The starting design is a nanobody modelled against a mostly helical surface of cytochrome C from Campylobacterota.

Target: MKKVIVGLFTLGALALTVHAYDKVERKHDMQMMESAMAQIQKGILSNNDKMALQGAANLKEISNKIEIPQNKAEMDYKPKYAKKIAKDIIKQIDKIEDKIEDGKLHSATASYAEILNKCISCHTKIRAWNY

Starting binder: EVQLQASGGGLVQPGGSLRLSCAASGIIFSDYSMSWYRQAPGKQREVVATIIVNGLAIYQDSVEGRFTISRDMAKNTVYLQMNSLKPEDTAVYFCNAKNVFVLSLRYWGQGTQVTVSS

Backbone model:
């Protein structure tokens, strides 16, 4: 367990957060959100609380990283709208976690579906998808 | 114990090439996104390239077309081939590993210096 503490010091360097949230990080985070959603779904479908909770925790961490760009050239995704969607997603993740804590994993499906709806709403508004 | 050992930096003339290596131990590459970051003196650390678990590579605009990230799963090593180097590429380069299933599992290597100067 001492090795985990050393890893936390490495994470402390990341906590300095002196670099801007750029395109590479945004693209990577979108891939990780997709993976987290798949993890939640697999947890629910497999009656696996730990997997669903891990996916929920991953999705919440990434949703909290949604930031207004430091570079005005990236104004095309409407940062106020994106921040609202991220907050709405976090509220639904909290509901998933509450259902799992109450021993009601399968009752989390409505909140999962709402998260997917929020993902699509953001994509259609910011990326001009016609659906 | 997780260790990331970056190497391959050096002094090179503009237009030259370098290949950075990051040997990883204590992790399974199929569970980690591997990235190269760089930090020039007085500037913010920035991500240069990322290769995710399915092999997709994502590049910063300023290096796309000149830099290539790749990995060798058998050697547990990630590479950054840097071609057409410019003075603005001068920085300390760091490799980074992020677990795709447990996001709190993240590791940094020590940096390797790249200097592009005539």
């Amino acid at each position: 367990m001492k090795k985990v503490i050393v890893g936390l010091f490495t994470l402390g360097a990341l906590a300095l957060t002196v670099h801007a949230y750029d395109k590479v990080e945004r693209k990577h985070d979108m891939q990780m959100m997709e993976s987290a959603m798949a993890q939640i779904q697999k947890g629910i479908l497999s009656n696996n609380d730990k997997m669903a909770l891990q996916g929920a925790a991953n999705l919440k961490e990434i949703s909290n990283k949604i930031e207004i760009p430091q570079n005005k050239a990236e104004m095309d995704y409407k940062p106020k709208y994106a921040k609202k969607i991220a907050k709405d997603i976090i509220k639904q993740i909290d509901k998933i976690e509450d259902k799992i804590e109450d021993g009601k994993l399968h009752s989390a499906t409505a909140s999962y579906a709402e998260i997917l709806n929020k993902c699509i709403s953001c994509h259609t508004k910011i990326r001009a998808w016609n659906y | 114990e997780v260790q990331l050992q970056a190497s391959g930096g050096g002094l090179v003339q503009p237009g030259g090439s370098l290949r950075l290596s990051c040997a990883a131990s204590g992790i399974i590459f199929s569970d980690y996104s591997m990235s190269w970051y760089r930090q020039a003196p007085g500037k913010q650390r920035e991500v240069v390239a990322t290769i995710i678990v399915n092999g997709l590579a994502i590049y910063q605009d300023s290096v796309e077309g000149r830099f290539t990230i790749s990995r060798d799963m058998a050697k547990n090593t990630v590479y950054l081939q840097m071609n057409s180097l410019k003075p603005e590429d001068t920085a300390v380069y760091f490799c980074n590993a992020k677990n795709v299933f447990v996001l709190s599992l993240r590791y940094w290597g020590q940096g390797t210096q790249v200097t592009v100067s005539s």

Numbering runs sequentially along each chain, with no antibody scheme. The binder's S33, V47, T50, I52 and I58 lie along the target's helix from V24 to Q31, and binder D61 pairs with target K23. CDR3 reaches target M32 and a second helix carrying N58, E61 and I62. All structures and binding effects here are computed, not measured.

## Variant 1: position 107

The binder's Y107, in CDR3, has no stable contact with the target. May I ask whether Y107R is bad news for predicted binding?

Result: Neither good nor bad. Arginine also finds no lasting partner, and the starting design remains the running best.

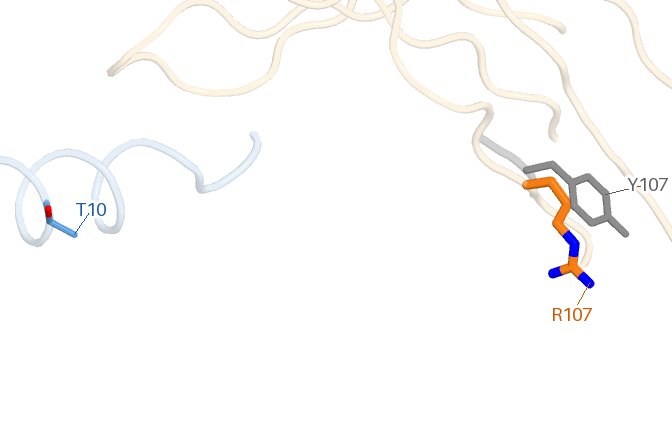
Y107R with target T10, the old side chain gray, the new one orange and the target blue. Dashes in these pictures mark polar contacts in a single prediction; the text follows the consensus of the predictions, so the two can differ.

## Variant 2: position 33

S33, in CDR1, rests against target H28 and hydrogen-bonds to it. Would you expect S33H to loosen the modelled hold?

Result: Yes, it loosens. No reliable placement emerges for the binder; the histidine ring may be too bulky here.

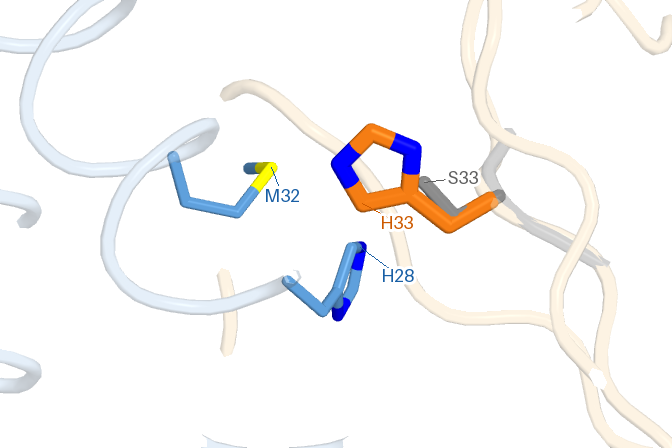
S33H laid onto the earlier pose, with target H28 and M32.

## Variant 3: position 59

Y59, in CDR2, grazes target K23 and V24. Would the Y59F variant lose grip in the prediction?

Result: No, its grip stays about the same. Phenylalanine still brushes V24, so the hydroxyl seems dispensable. The swap is not kept.

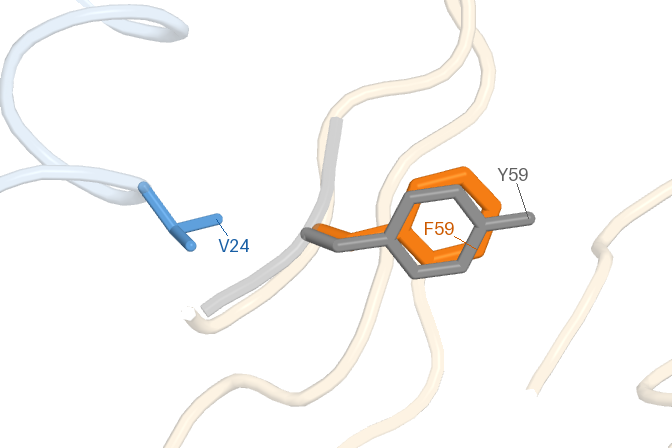
Y59F with target V24.

## Variant 4: position 33

Return to S33 and its hydrogen bond with target H28. Is S33N predicted to be beneficial, detrimental or neutral?

Result: Detrimental. The binder's position again becomes uncertain. Asparagine and histidine can both hydrogen-bond, but both are larger than serine, which suggests that space is tight.

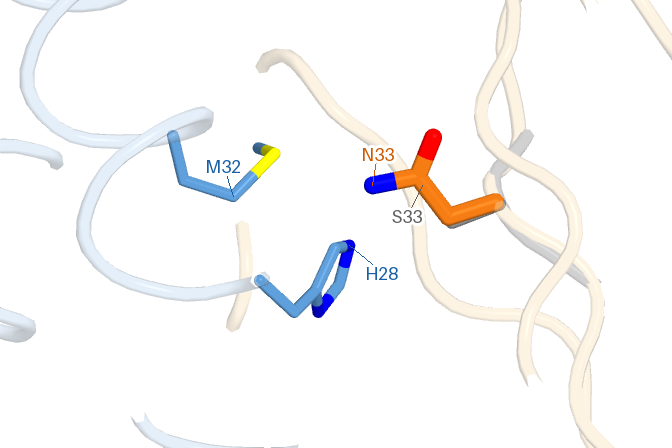
S33N laid onto the earlier pose, with target H28 and M32.

## Variant 5: position 103

L103, in CDR3, lies against target N58, E61 and I62. Does L103T impair predicted binding?

Result: Yes, it does, leaving no dependable binding arrangement. Threonine is shorter and more polar, and probably cannot cover I62 as leucine does.

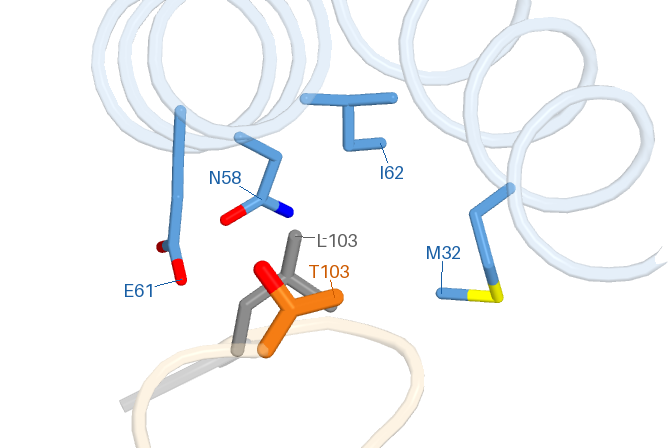
L103T laid onto the earlier pose, with target M32, N58, E61 and I62.

## Variant 6: position 103

Take the same leucine, still against target N58, E61 and I62. Is L103S bad news for computed binding?

Result: Yes, it is bad news. This complex is also unresolved. Both small polar replacements suggest that the site needs hydrophobic bulk.

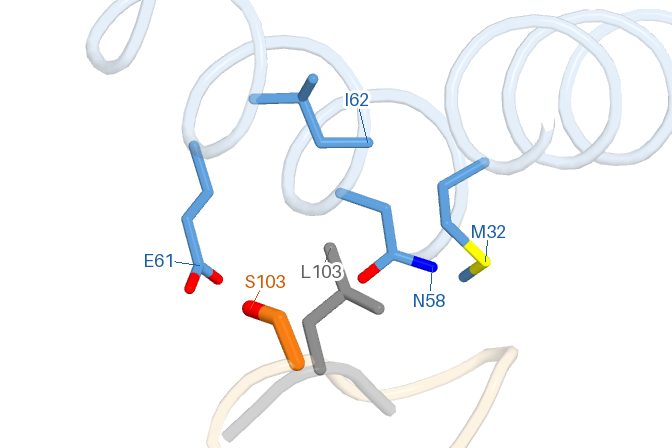
L103S laid onto the earlier pose, with target M32, N58, E61 and I62.

## Variant 7: position 104

S104, in CDR3, only skims target E61. Would you expect S104P to loosen the modelled hold?

Result: Yes, it loosens, and the placement becomes doubtful. So faint a contact hardly explains this; proline's restricted backbone may distort the loop beside L103.

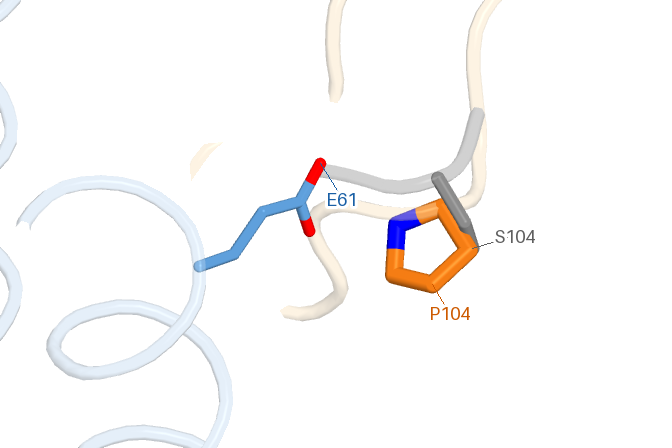
S104P with target E61.

## Variant 8: position 102

V102, in CDR3, lightly touches target Q54 and N58. Would the V102N variant lose grip in the prediction?

Result: No, its grip tightens. Asparagine settles against Q54, where an amide plausibly suits the polar surroundings better than valine does. V102N joins the running best.

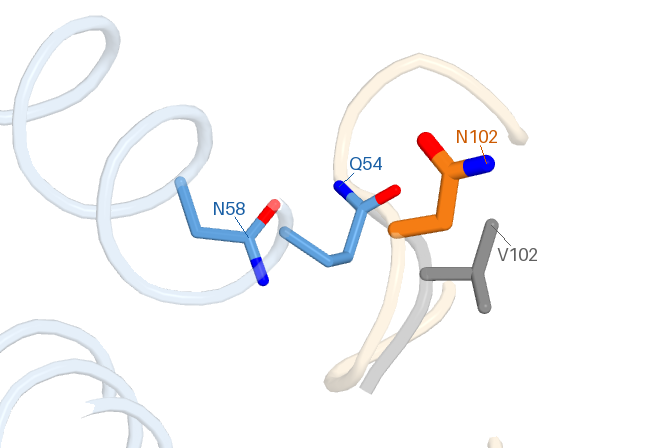
V102N with target Q54 and N58.

## Variant 9: position 103

In the running best, L103 contacts target M32, N58, E61 and I62, and its backbone hydrogen-bonds to N58. Which predicted label fits L103F: beneficial, detrimental or neutral?

Result: Beneficial, by a large margin. Phenylalanine keeps those contacts, and its ring probably fills the space by M32 and I62 more completely. Binder K98 now meets M32 and forms a salt bridge with E61, while N102 hydrogen-bonds to Q54. L103F is carried forward.

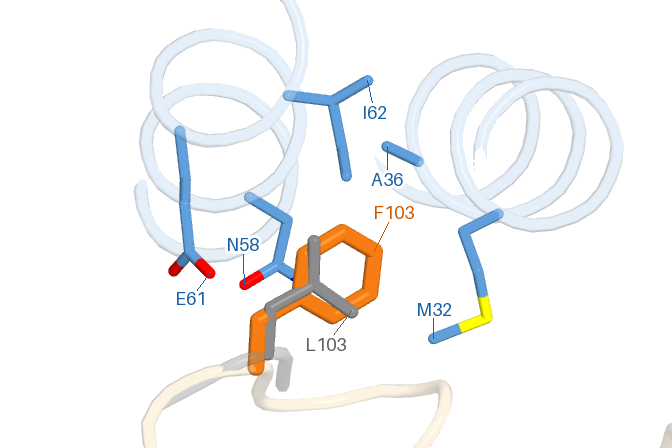
L103F with the old binder laid onto the new pose, showing target M32, A36, N58, E61 and I62.

## Variant 10: position 58

The binder's I58, in CDR2, nestles against target V24, K27 and H28. Does I58W impair predicted binding?

Result: Yes, severely. The binder shifts, and tryptophan retains only K27. Its broad ring is likely too large for a site that isoleucine already fills.

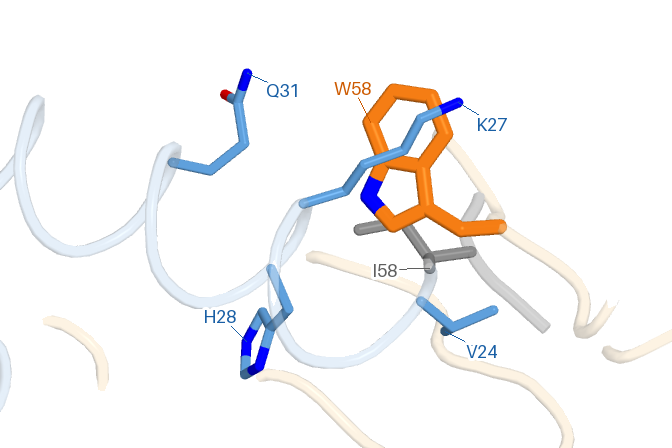
I58W with target V24, K27, H28 and Q31.

## Variant 11: position 106

R106, in CDR3, forms a salt bridge with target E61. Is R106Y bad news for modelled binding?

Result: Neither good nor bad. Tyrosine makes no lasting contact, so the bridge appears expendable, perhaps because binder K98 also pairs with E61. The running best keeps arginine.

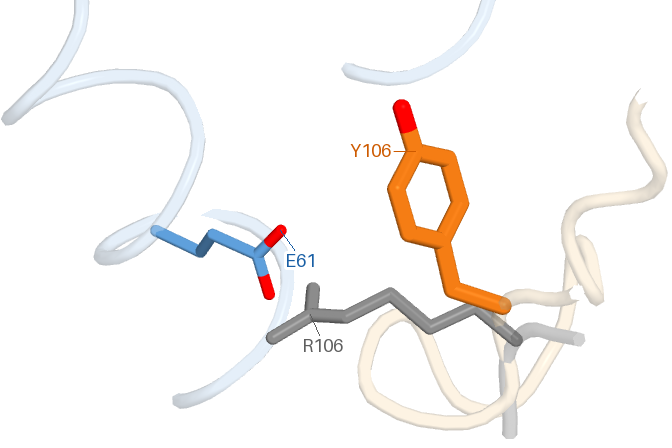
R106Y with target E61.

## Variant 12: position 59

Y59 still grazes target K23 and V24. With V102N + L103F in place, would you expect Y59F to loosen the predicted hold?

Result: No, the hold is essentially unchanged. Phenylalanine again just brushes V24, and tyrosine stays.

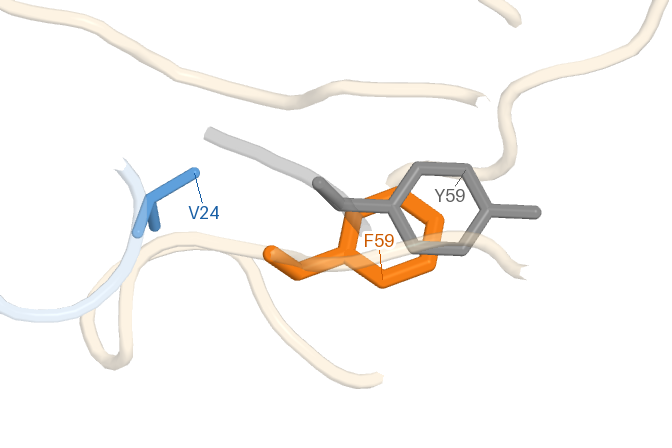
Y59F with target V24.

## Variant 13: position 50

T50, in CDR2, sits against target H28. Would the T50M variant lose grip in the prediction?

Result: Yes, its grip loosens. Methionine reaches V24 and E25 as well as H28, and binder I52 gains H28. However, K98 leaves M32 and N102 loses its hydrogen bond to Q54. The long side chain may nudge the binder enough to unsettle CDR3.

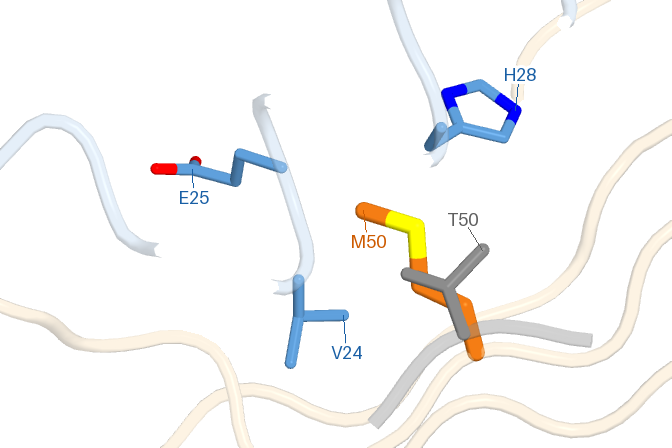
T50M with target V24, E25 and H28.

## Variant 14: position 101

F101, in CDR3, hydrogen-bonds through its backbone to target Q39 and N58. Is F101S predicted to be beneficial, detrimental or neutral?

Result: Strongly detrimental. The backbone bonds survive, yet the binder moves. These contacts do not explain the loss; the ring may help support the loop's shape.

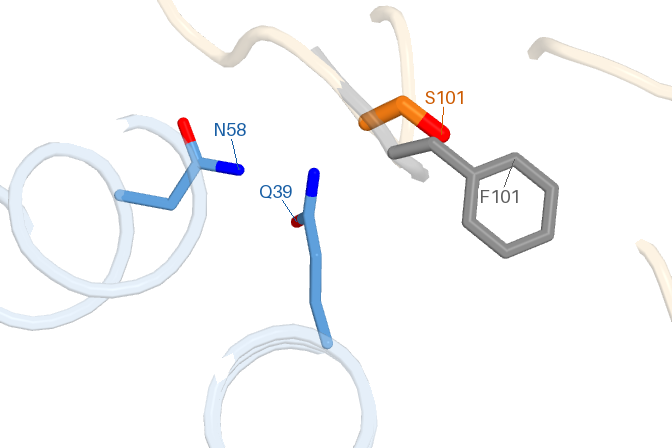
F101S with target Q39 and N58.

## Variant 15: position 50

The running best still has T50 against target H28. Does T50P impair predicted binding?

Result: No, it improves it. Proline contacts V24 and H28, binder I52 gains H28, and binder Q60 meets V24 and hydrogen-bonds to D22. In exchange, N102 loses its hydrogen bond to Q54, F103 leaves E61, and S33 keeps only its hydrogen bond to H28. A compact nonpolar ring probably reaches V24 without the crowding that methionine may cause. T50P is kept.

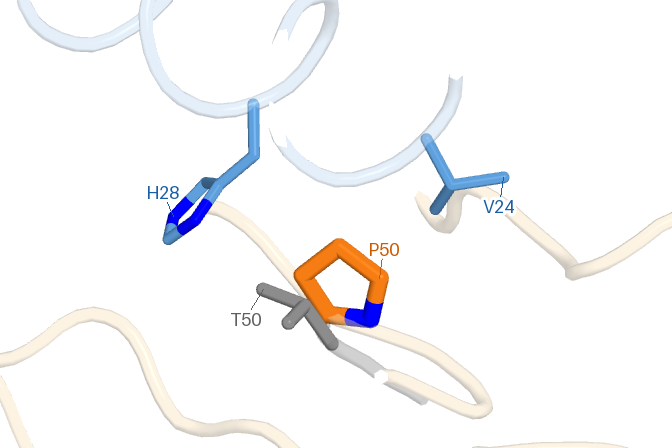
T50P with target V24 and H28.

## What the target wants

The best design overall is T50P + V102N + L103F. Its predicted binding is far better than the start's, though confidence in the modelled interface is only moderate.

Final binder: EVQLQASGGGLVQPGGSLRLSCAASGIIFSDYSMSWYRQAPGKQREVVAPIIVNGLAIYQDSVEGRFTISRDMAKNTVYLQMNSLKPEDTAVYFCNAKNVFNFSLRYWGQGTQVTVSS

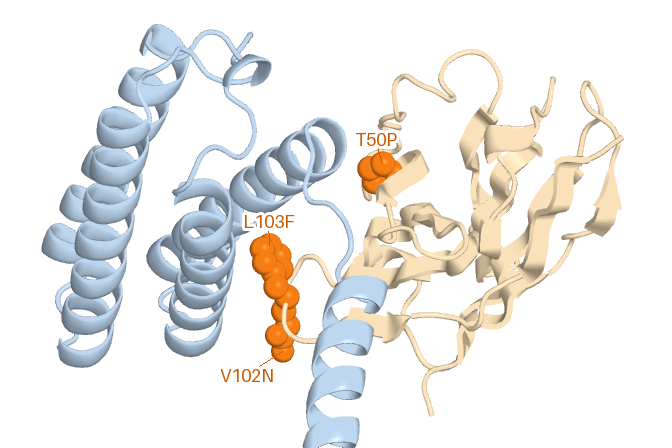
The final complex, with the target pale blue, the binder pale orange and the changed side chains as orange spheres.

Around the target's V24 and H28, the predictions favor compact binder side chains: serine at 33 for its hydrogen bond, proline at 50 and isoleucine at 58. The larger replacements tried at these positions all fare worse.

Near the target's M32, N58 and I62, they favor aromatic bulk at binder position 103, a polar amide at 102 facing Q54, and retention of F101. They disfavor small polar residues at 103, serine at 101 and proline at 104.

Binder D61 pairs with target K23, and binder K98 with target E61, though neither is tested by a swap. Positions 59, 106 and 107 tolerate the changes tried, with no clear predicted gain.